Side-chain swaps in a minibinder against the ribonuclease E inhibitor RraB

The target is the ribonuclease E inhibitor RraB from Duganella: MFSNMRKNAPWKVDGPLLWGYFFDGQDRKKLEQLAAELNGKGYGTVGINAQQDKLVLHVEKVETHTPASLDDRDQEFYAVAERYGVFYDGMDVGPAVAPAK

The starting design is a minibinder of 74 residues: RLRFYEFHYLSRRDRITRRLPVPADIFPPDAPVGSTVPLTFDGEEFIVTLDEDGYPVLTMPATGRFIYPNRRPR

Folding the sequences together gives this model.
Amino acid sequence: MFSNMRKNAPWKVDGPLLWGYFFDGQDRKKLEQLAAELNGKGYGTVGINAQQDKLVLHVEKVETHTPASLDDRDQEFYAVAERYGVFYDGMDVGPAVAPAK
Amino acid sequence: RLRFYEFHYLSRRDRITRRLPVPADIFPPDAPVGSTVPLTFDGEEFIVTLDEDGYPVLTMPATGRFIYPNRRPR
């Protein structure tokens, strides 16, 4: 992950970036409760959208990660997803300010 | 028999999070790390890269975002 980004990203990998996190679930109320918990921790909700036979919660936060801190985040999100009966299913990352149109 | 990696991205068309499947065999078994394949999905352009950990990673050039699949599926 970080080697690929250091080689290929046009932005600084070690600084603040907009990280996105995705959770899949069947129960909108569970995803809404998860979103509310994460909002209390500083995550913004991008949306909860239907995709095929699932709902997807997309949250985001500007933060800085190392390989170690991202692994800790992944473990945290696998655990919180389990508490809500949903699935932590991916992430993305990019500049904290969206590129111009 | 086909296995897929599942990705999520924010669509520029409607600003809705979309799901993008990538076949697990998009790269041949002996492809070197850093190999790339272009991918068009739902009118959006992506680049698929073979990551050092052996899984595909997407770049969405229009937004500069790097998109990773679930890294825990075992």
């Amino acid at each position: 992950m970080f080697s690929n980004m250091r080689k290929n990203a046009p932005w600084k990998v070690d600084g603040p970036l907009l990280w996105g996190y995705f959770f899949d679930g069947q129960d909108r109320k569970k995803l809404e409760q998860l979103a509310a918990e994460l909002n209390g921790k500083g995550y913004g909700t991008v949306g909860i959208n239907a995709q095929q036979d699932k709902l997807v919660l997309h949250v985001e936060k500007v933060e800085t990660h190392t390989p170690a801190s991202l692994d800790d985040r992944d473990q945290e999100f696998y655990a919180v997803a389990e508490r809500y009966g949903v699935f932590y299913d991916g992430m993305d990352v990019g500049p904290a300010v969206a590129p111009a149109k | 028999r086909l296995r897929f990696y599942e990705f999520h991205y924010l669509s520029r068309r409607d600003r809705i999070t979309r799901r993008l499947p990538v076949p697990a065999d998009i790269f041949p078994p002996d492809a070197p790390v850093g190999s790339t394949v272009p991918l068009t999905f739902d009118g959006e352009e992506f680049i698929v890269t073979l990551d050092e950990d052996g899984y595909p990673v997407l770049t969405m050039p229009a937004t500069g975002r790097f998109i990773y699949p679930n890294r825990r599926p075992r």

All structures and effects described here come from comparing computed models, and none is measured.

The first trial swaps H to Y at position 8 and L to R at position 10, both on the binder's first strand, and is computed to be favorable. Y8 keeps the histidine's packing against target F22, V56 and D89 and its hydrogen bond to D24, though not the bond to the D89 backbone. R10 retains target V46 and also reaches H58. The larger side chains may cover the target's sheet better, but neither can be credited alone. This design becomes the template, the best design so far, on which further swaps are made.

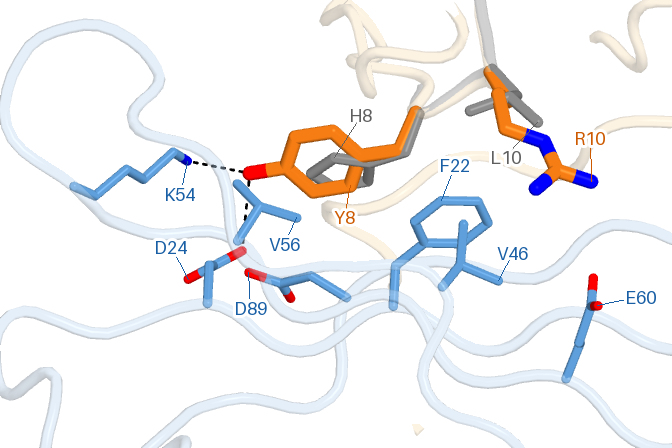
H to Y at position 8 and L to R at position 10, with old side chains gray, new ones orange, and target residues including F22, D24 and V46 blue. Only one of the repeated predictions is pictured each time, with dashes for its possible hydrogen bonds; the text follows the consensus of the predictions, so the two can differ.

With Y to V at position 8, the design is expected to be a much weaker binder. Valine still touches target F22 but loses V56, D89 and the hydrogen bond to D24, which suggests that it is too short for this site.

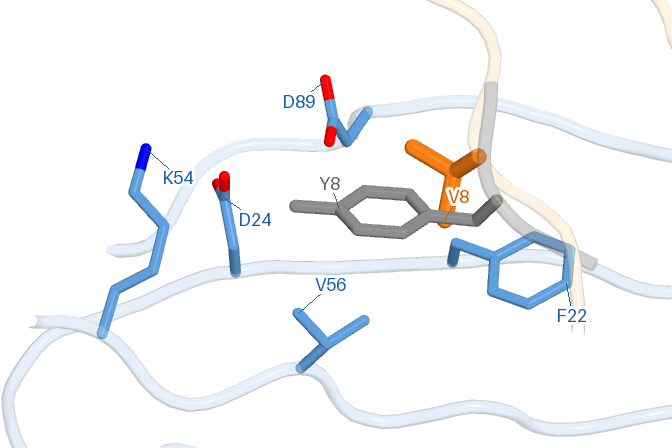
Y to V at position 8, beside target F22, D24, V56 and D89.

Swapping R to G at position 10 is computed to be strongly unfavorable. Packing against target V46 and H58 gives way to a backbone hydrogen bond with D92. Besides leaving that surface uncovered, glycine may loosen the binder's strand.

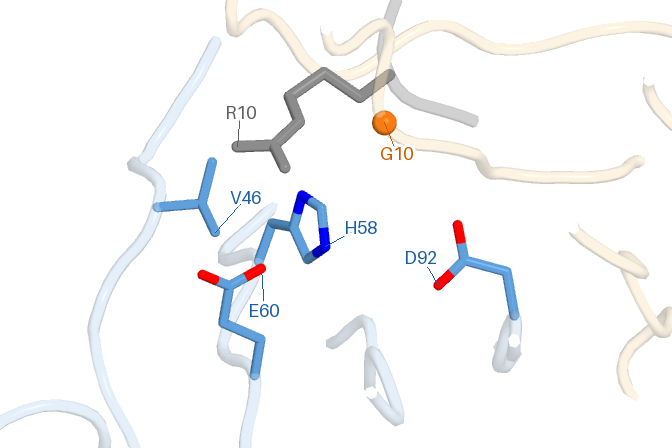
R to G at position 10, with target V46, H58 and D92.

The next trial combines Y to P at position 8 with F to P at position 66, on the sixth strand, and a much weaker binder is expected. The complex cannot be modelled with confidence, so the new contacts are unknown. Proline lacks both an aromatic ring and a backbone amide hydrogen, and probably disrupts the strands, including the pairing of binder F66 with target V93.

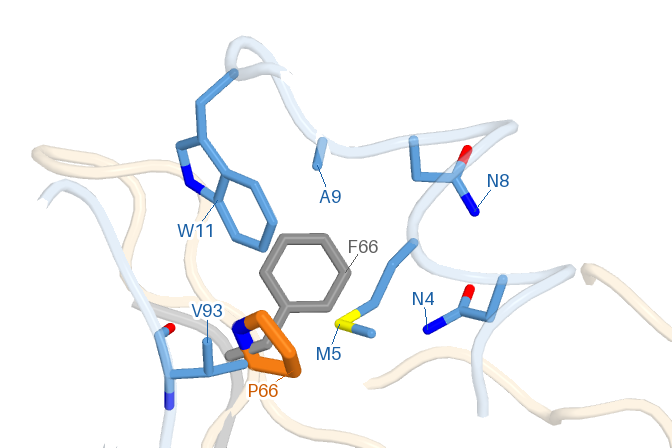
F to P at position 66, superimposed on the template's pose, near target M5, W11 and V93.

Two loop swaps, A to N at position 62 and N to T at position 70, are together computed to be unfavorable. Position 62 has little contact before or after. T70 lies against target Y78, Y88 and D89, but the backbone hydrogen bond of N70 to D89 is gone, and the added packing may not make up for it.

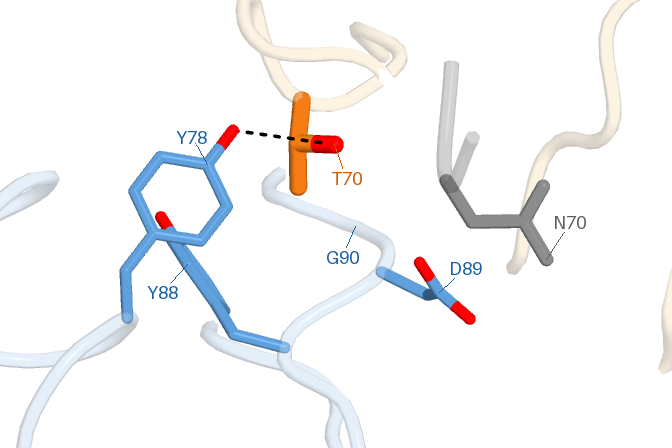
N to T at position 70, with the old binder superimposed on the new pose, near target Y78, Y88 and D89.

Pairing R to I at position 65, on the sixth strand, with P to S at position 69, in the following loop, is expected to give a weaker binder. R65 forms a salt bridge with target D92, bonds to the L18 backbone and lies along V93 and G94, whereas isoleucine merely touches D92. Position 69 only grazes target D89 either way, yet may share in the cost.

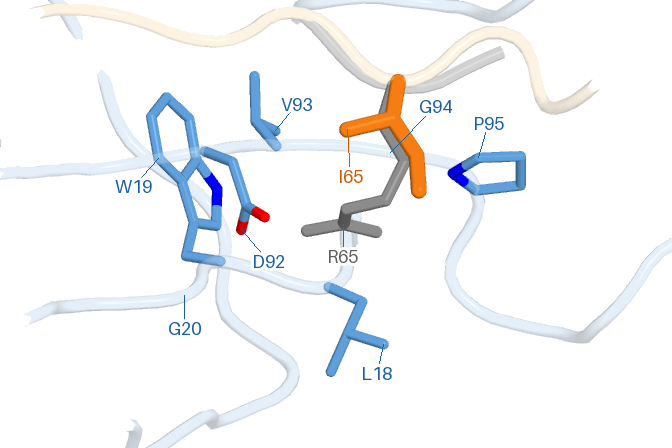
R to I at position 65, with target L18, D92, V93 and G94.

Y to F at position 8 together with F to R at position 66 is computed to be highly unfavorable. Without the hydroxyl, F8 loses the hydrogen bond to target D24. R66 keeps target W11 and the backbone pairing with V93, and bonds to N4, but gives up M5, N8 and A9. A charged group seems poorly suited to this largely nonpolar patch.

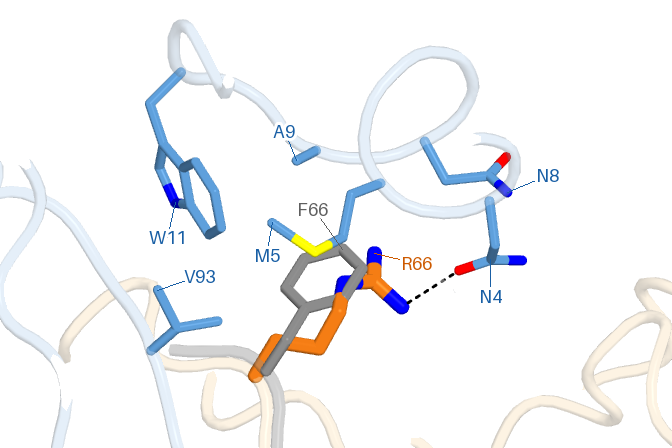
F to R at position 66, among target N4, M5, N8, A9 and W11.

A variant with Y to R at position 8 and Y to N at position 68, on the sixth strand, is expected to be a far weaker binder. R8 gains salt bridges to target D24 and D89 but sits near the positive K54. N68 keeps its backbone bond to target M91 while no longer packing against it. The new charge pairs apparently cannot replace the rings.

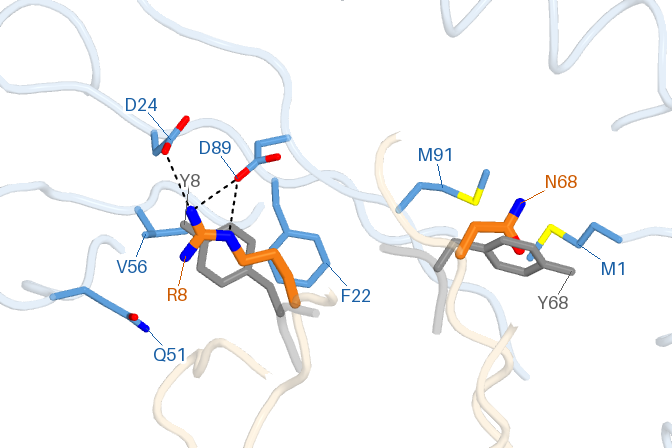
Y to R at position 8 and Y to N at position 68, with target M1, D24, D89 and M91.

D to S at position 14, in a loop, and T to V at position 17, on the second strand, are jointly computed to be favorable. Position 14 makes no lasting contact in either form. Valine resembles threonine in shape but has a methyl for the hydroxyl, and it adds target H58 to the packing on F22 and V56. Binder R10 also gains a hydrogen bond to H58. A better nonpolar fit is plausible, although removing a negative charge at position 14 could matter too. Both swaps enter the template.

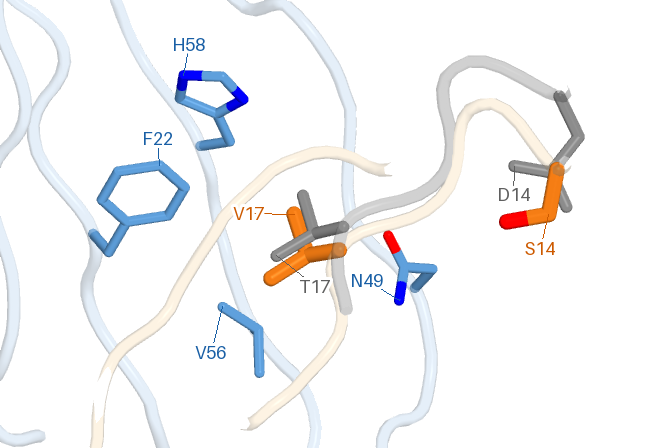
T to V at position 17 and D to S at position 14, with target F22, N49, V56 and H58.

R to M at position 10 is expected to yield a weaker binder. Methionine still touches target H58 but loses the hydrogen bond to it and the contact with V46, so both the reach and the polar tip of arginine seem useful.

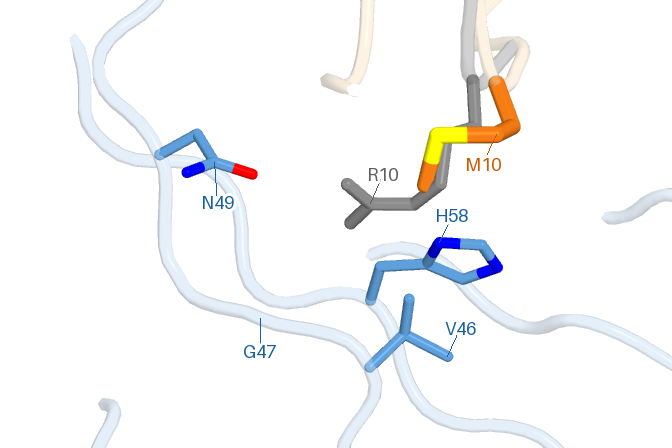
R to M at position 10, beside target V46 and H58.

In the binder's C-terminal loop, P to G at position 69 with R to K at position 71 is computed to be unfavorable. R71 touches target M1 and forms a salt bridge with D74, while lysine, despite its like charge, settles on no partner. Glycine still skims target D89 and may make the loop too mobile.

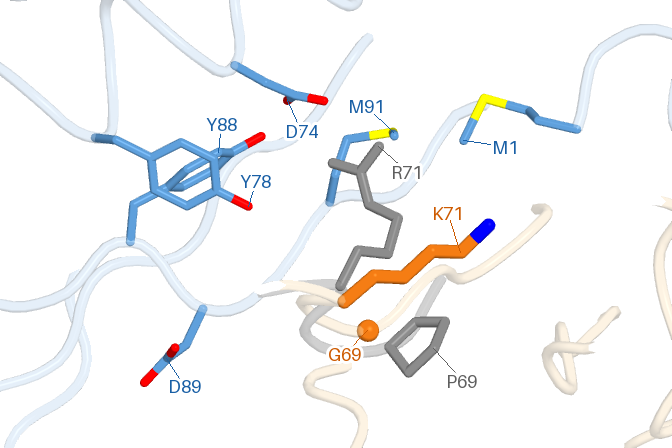
R to K at position 71 and P to G at position 69, near target M1, D74 and D89.

With R to S at position 71 alone, the design is expected to be a stronger binder. Serine leaves target M1 and D74 and hydrogen-bonds to D89 through both backbone and side chain. Binder R72 moves from target Y78 to take over M1 and D74, while binder R74 trades a salt bridge with target D24 for one with D71 and escapes K54. The small residue apparently lets the tail rearrange, and it joins the template.

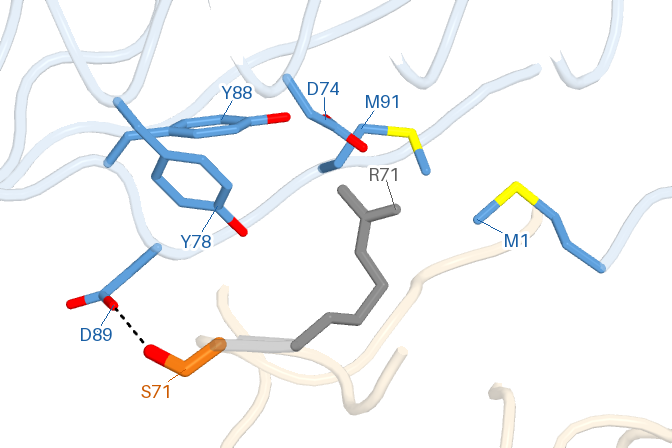
R to S at position 71, near target M1, D74 and D89.

V to I at position 57, on the fifth strand, with I to L at position 67, on the sixth, is computed to be unfavorable. I57 makes fuller contact with target N4, and L67 still rests on D92. These contacts do not explain the result, though elsewhere binder V17 loses target H58 and binder E52 stops packing against M1.

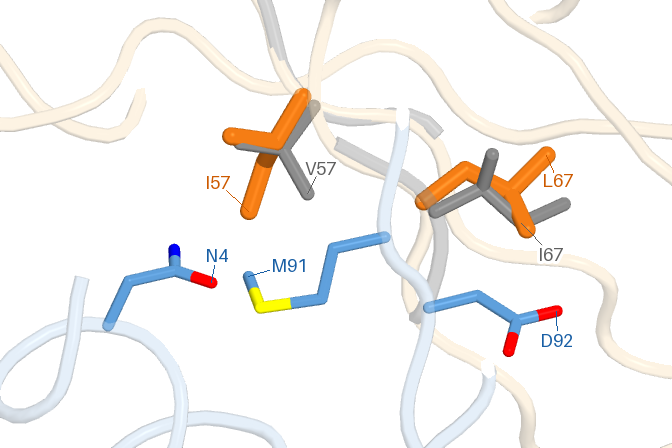
I to L at position 67 and V to I at position 57, with target N4, M91 and D92.

Combining Y to F at position 8 with R to Q at position 72, in the tail, is expected to produce a weaker binder. F8 preserves the ring packing but cannot hydrogen-bond to target D24. Neutral Q72 loses target M1 and the D74 salt bridge, and binder R74 parts from D71. Either swap could be responsible.

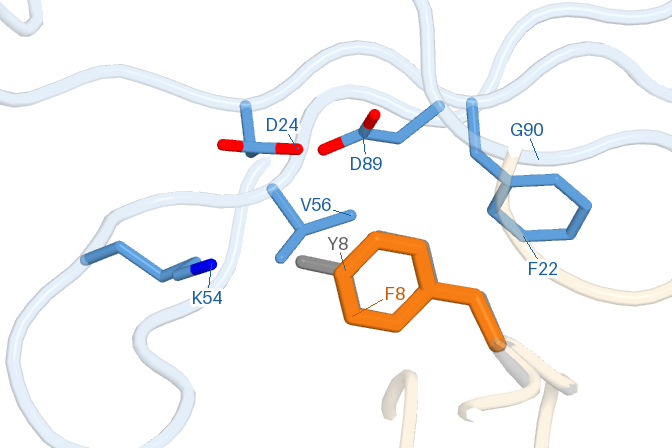
Y to F at position 8, beside target F22, D24 and V56.

The single swap P to R at position 69 is computed to be strongly unfavorable. Both residues only brush target D89, so direct contact offers no explanation. Farther away, binder D51 and E52 lose contacts with the target's N-terminus. Proline may serve to fix the backbone where the sixth strand ends.

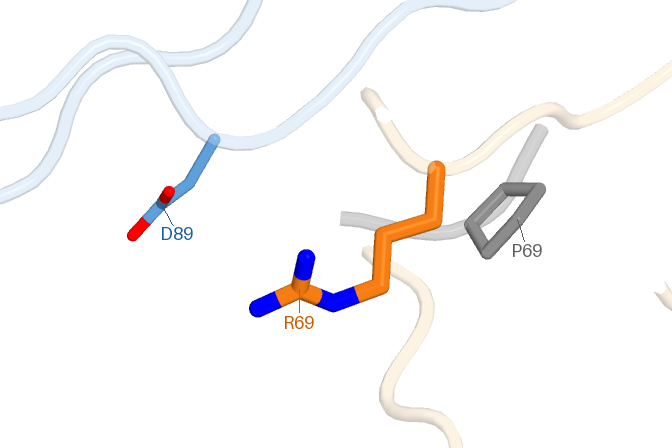
P to R at position 69, near target D89.

On the second strand, R to F at position 18 and R to N at position 19 are expected to make a weaker binder. Position 18 stays at the fringe of target Q51. N19 avoids the like charge of target K54 but loses the hydrogen bond to Q52, and binder I16 and V17 also lose packing. These losses may outweigh the relief from repulsion.

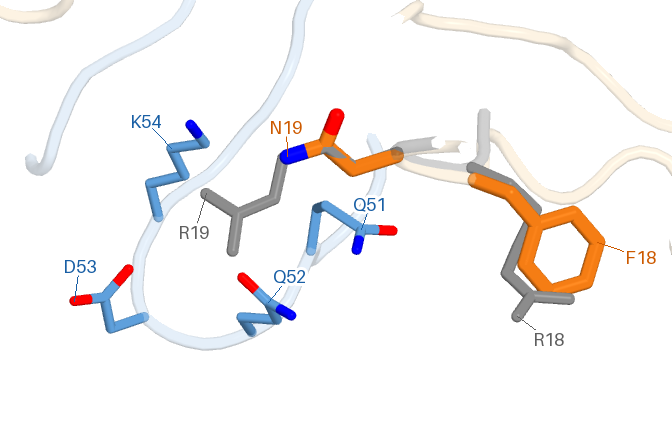
R to N at position 19 and R to F at position 18, with target Q51, Q52 and K54.

V to T at position 17, along with E to Y at position 52 in a loop, is computed to be unfavorable. Threonine gives up target H58. E52 hydrogen-bonds to the backbone of target M1, S3 and N4, as suits a carboxylate at the start of a helix, whereas tyrosine hardly engages that region. Both losses probably contribute.

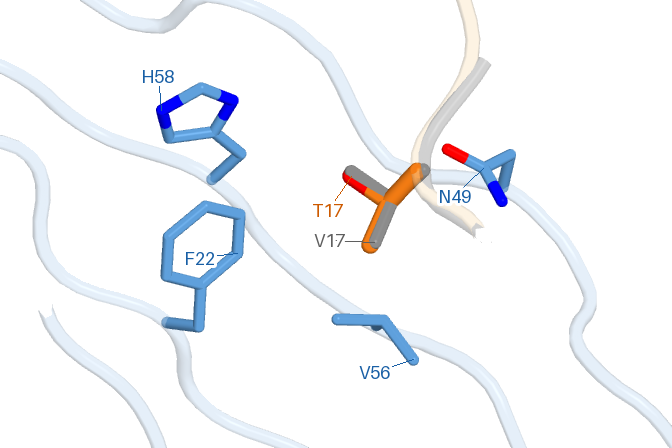
V to T at position 17, beside target F22, V56 and H58.

A design carrying Y to V at position 8 and E to D at position 52 is expected to be a weaker binder. Valine touches target F22, D89 and G90 but loses V56 and D24. Aspartate keeps the charge and some hydrogen bonds, yet misses the backbone of target S3 and N4, presumably because it is shorter.

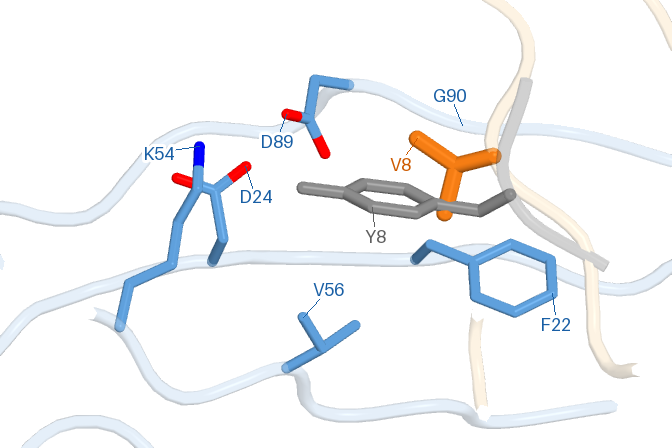
Y to V at position 8, with target F22, D24, V56 and G90.

E to R at position 52 with I to F at position 67 is computed to be unfavorable. F67 rests on target D92 as isoleucine does, adding no new partner. Arginine loses the glutamate's hydrogen bonds and only grazes target S3, consistent with a positive charge being ill suited to the start of a helix.

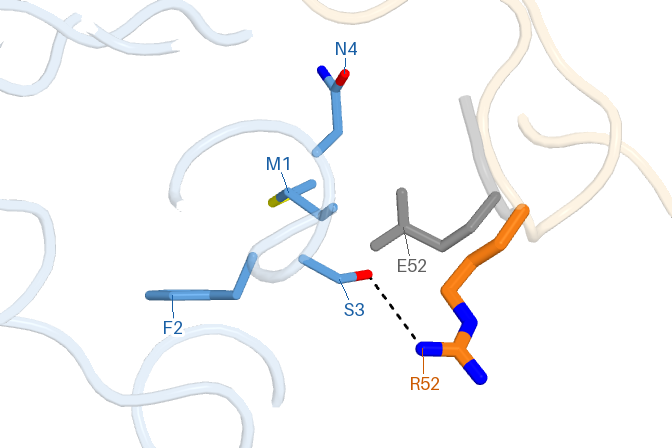
E to R at position 52, near target M1, S3 and N4.

The best design overall carries Y8, R10, S14, V17 and S71, and is expected to be a much stronger binder than the starting design. Its interface is predicted with confidence, and its sequence is: RLRFYEFYYRSRRSRIVRRLPVPADIFPPDAPVGSTVPLTFDGEEFIVTLDEDGYPVLTMPATGRFIYPNSRPR

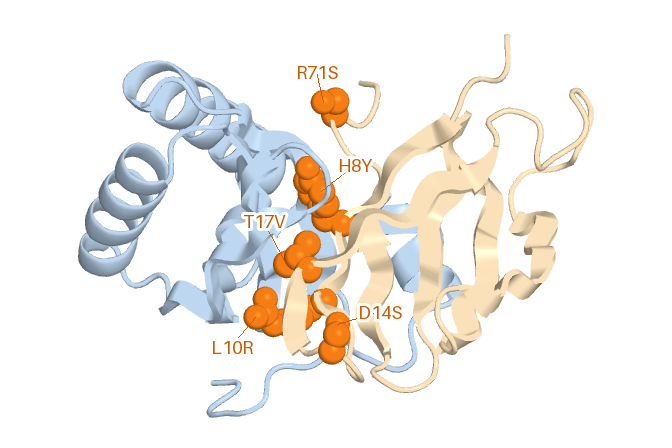
The final complex, with the target pale blue, the binder pale orange, and side chains that differ from the start as orange spheres.

The predictions favor a binder that covers the target's sheet and pairs with its edge. On the sheet, position 8 calls for an aromatic ring over target F22 and V56 with a hydrogen bond donor for D24, position 10 for an arginine reaching V46 and H58, and position 17 probably for a small, branched nonpolar residue. At the edge, aromatic binder F66 and Y68 pair with the backbone of target V93 and M91 and pack against the N-terminal region, while binder R65 meets target D92.

Around this core, the models prefer glutamate at position 52 for the target's first helix, proline at 69, serine at 71 for target D89, and tail arginines facing target D71 and D74. The preferences at positions 8, 10, 69 and 71 have support from single swaps, while the rest are inferred from paired swaps or contacts. The predictions argue against shrinking positions 8 and 10, putting proline in the contacting strands, replacing the aromatic rings with charged or small polar groups, shortening or reversing the acid at 52, and giving up the proline at 69.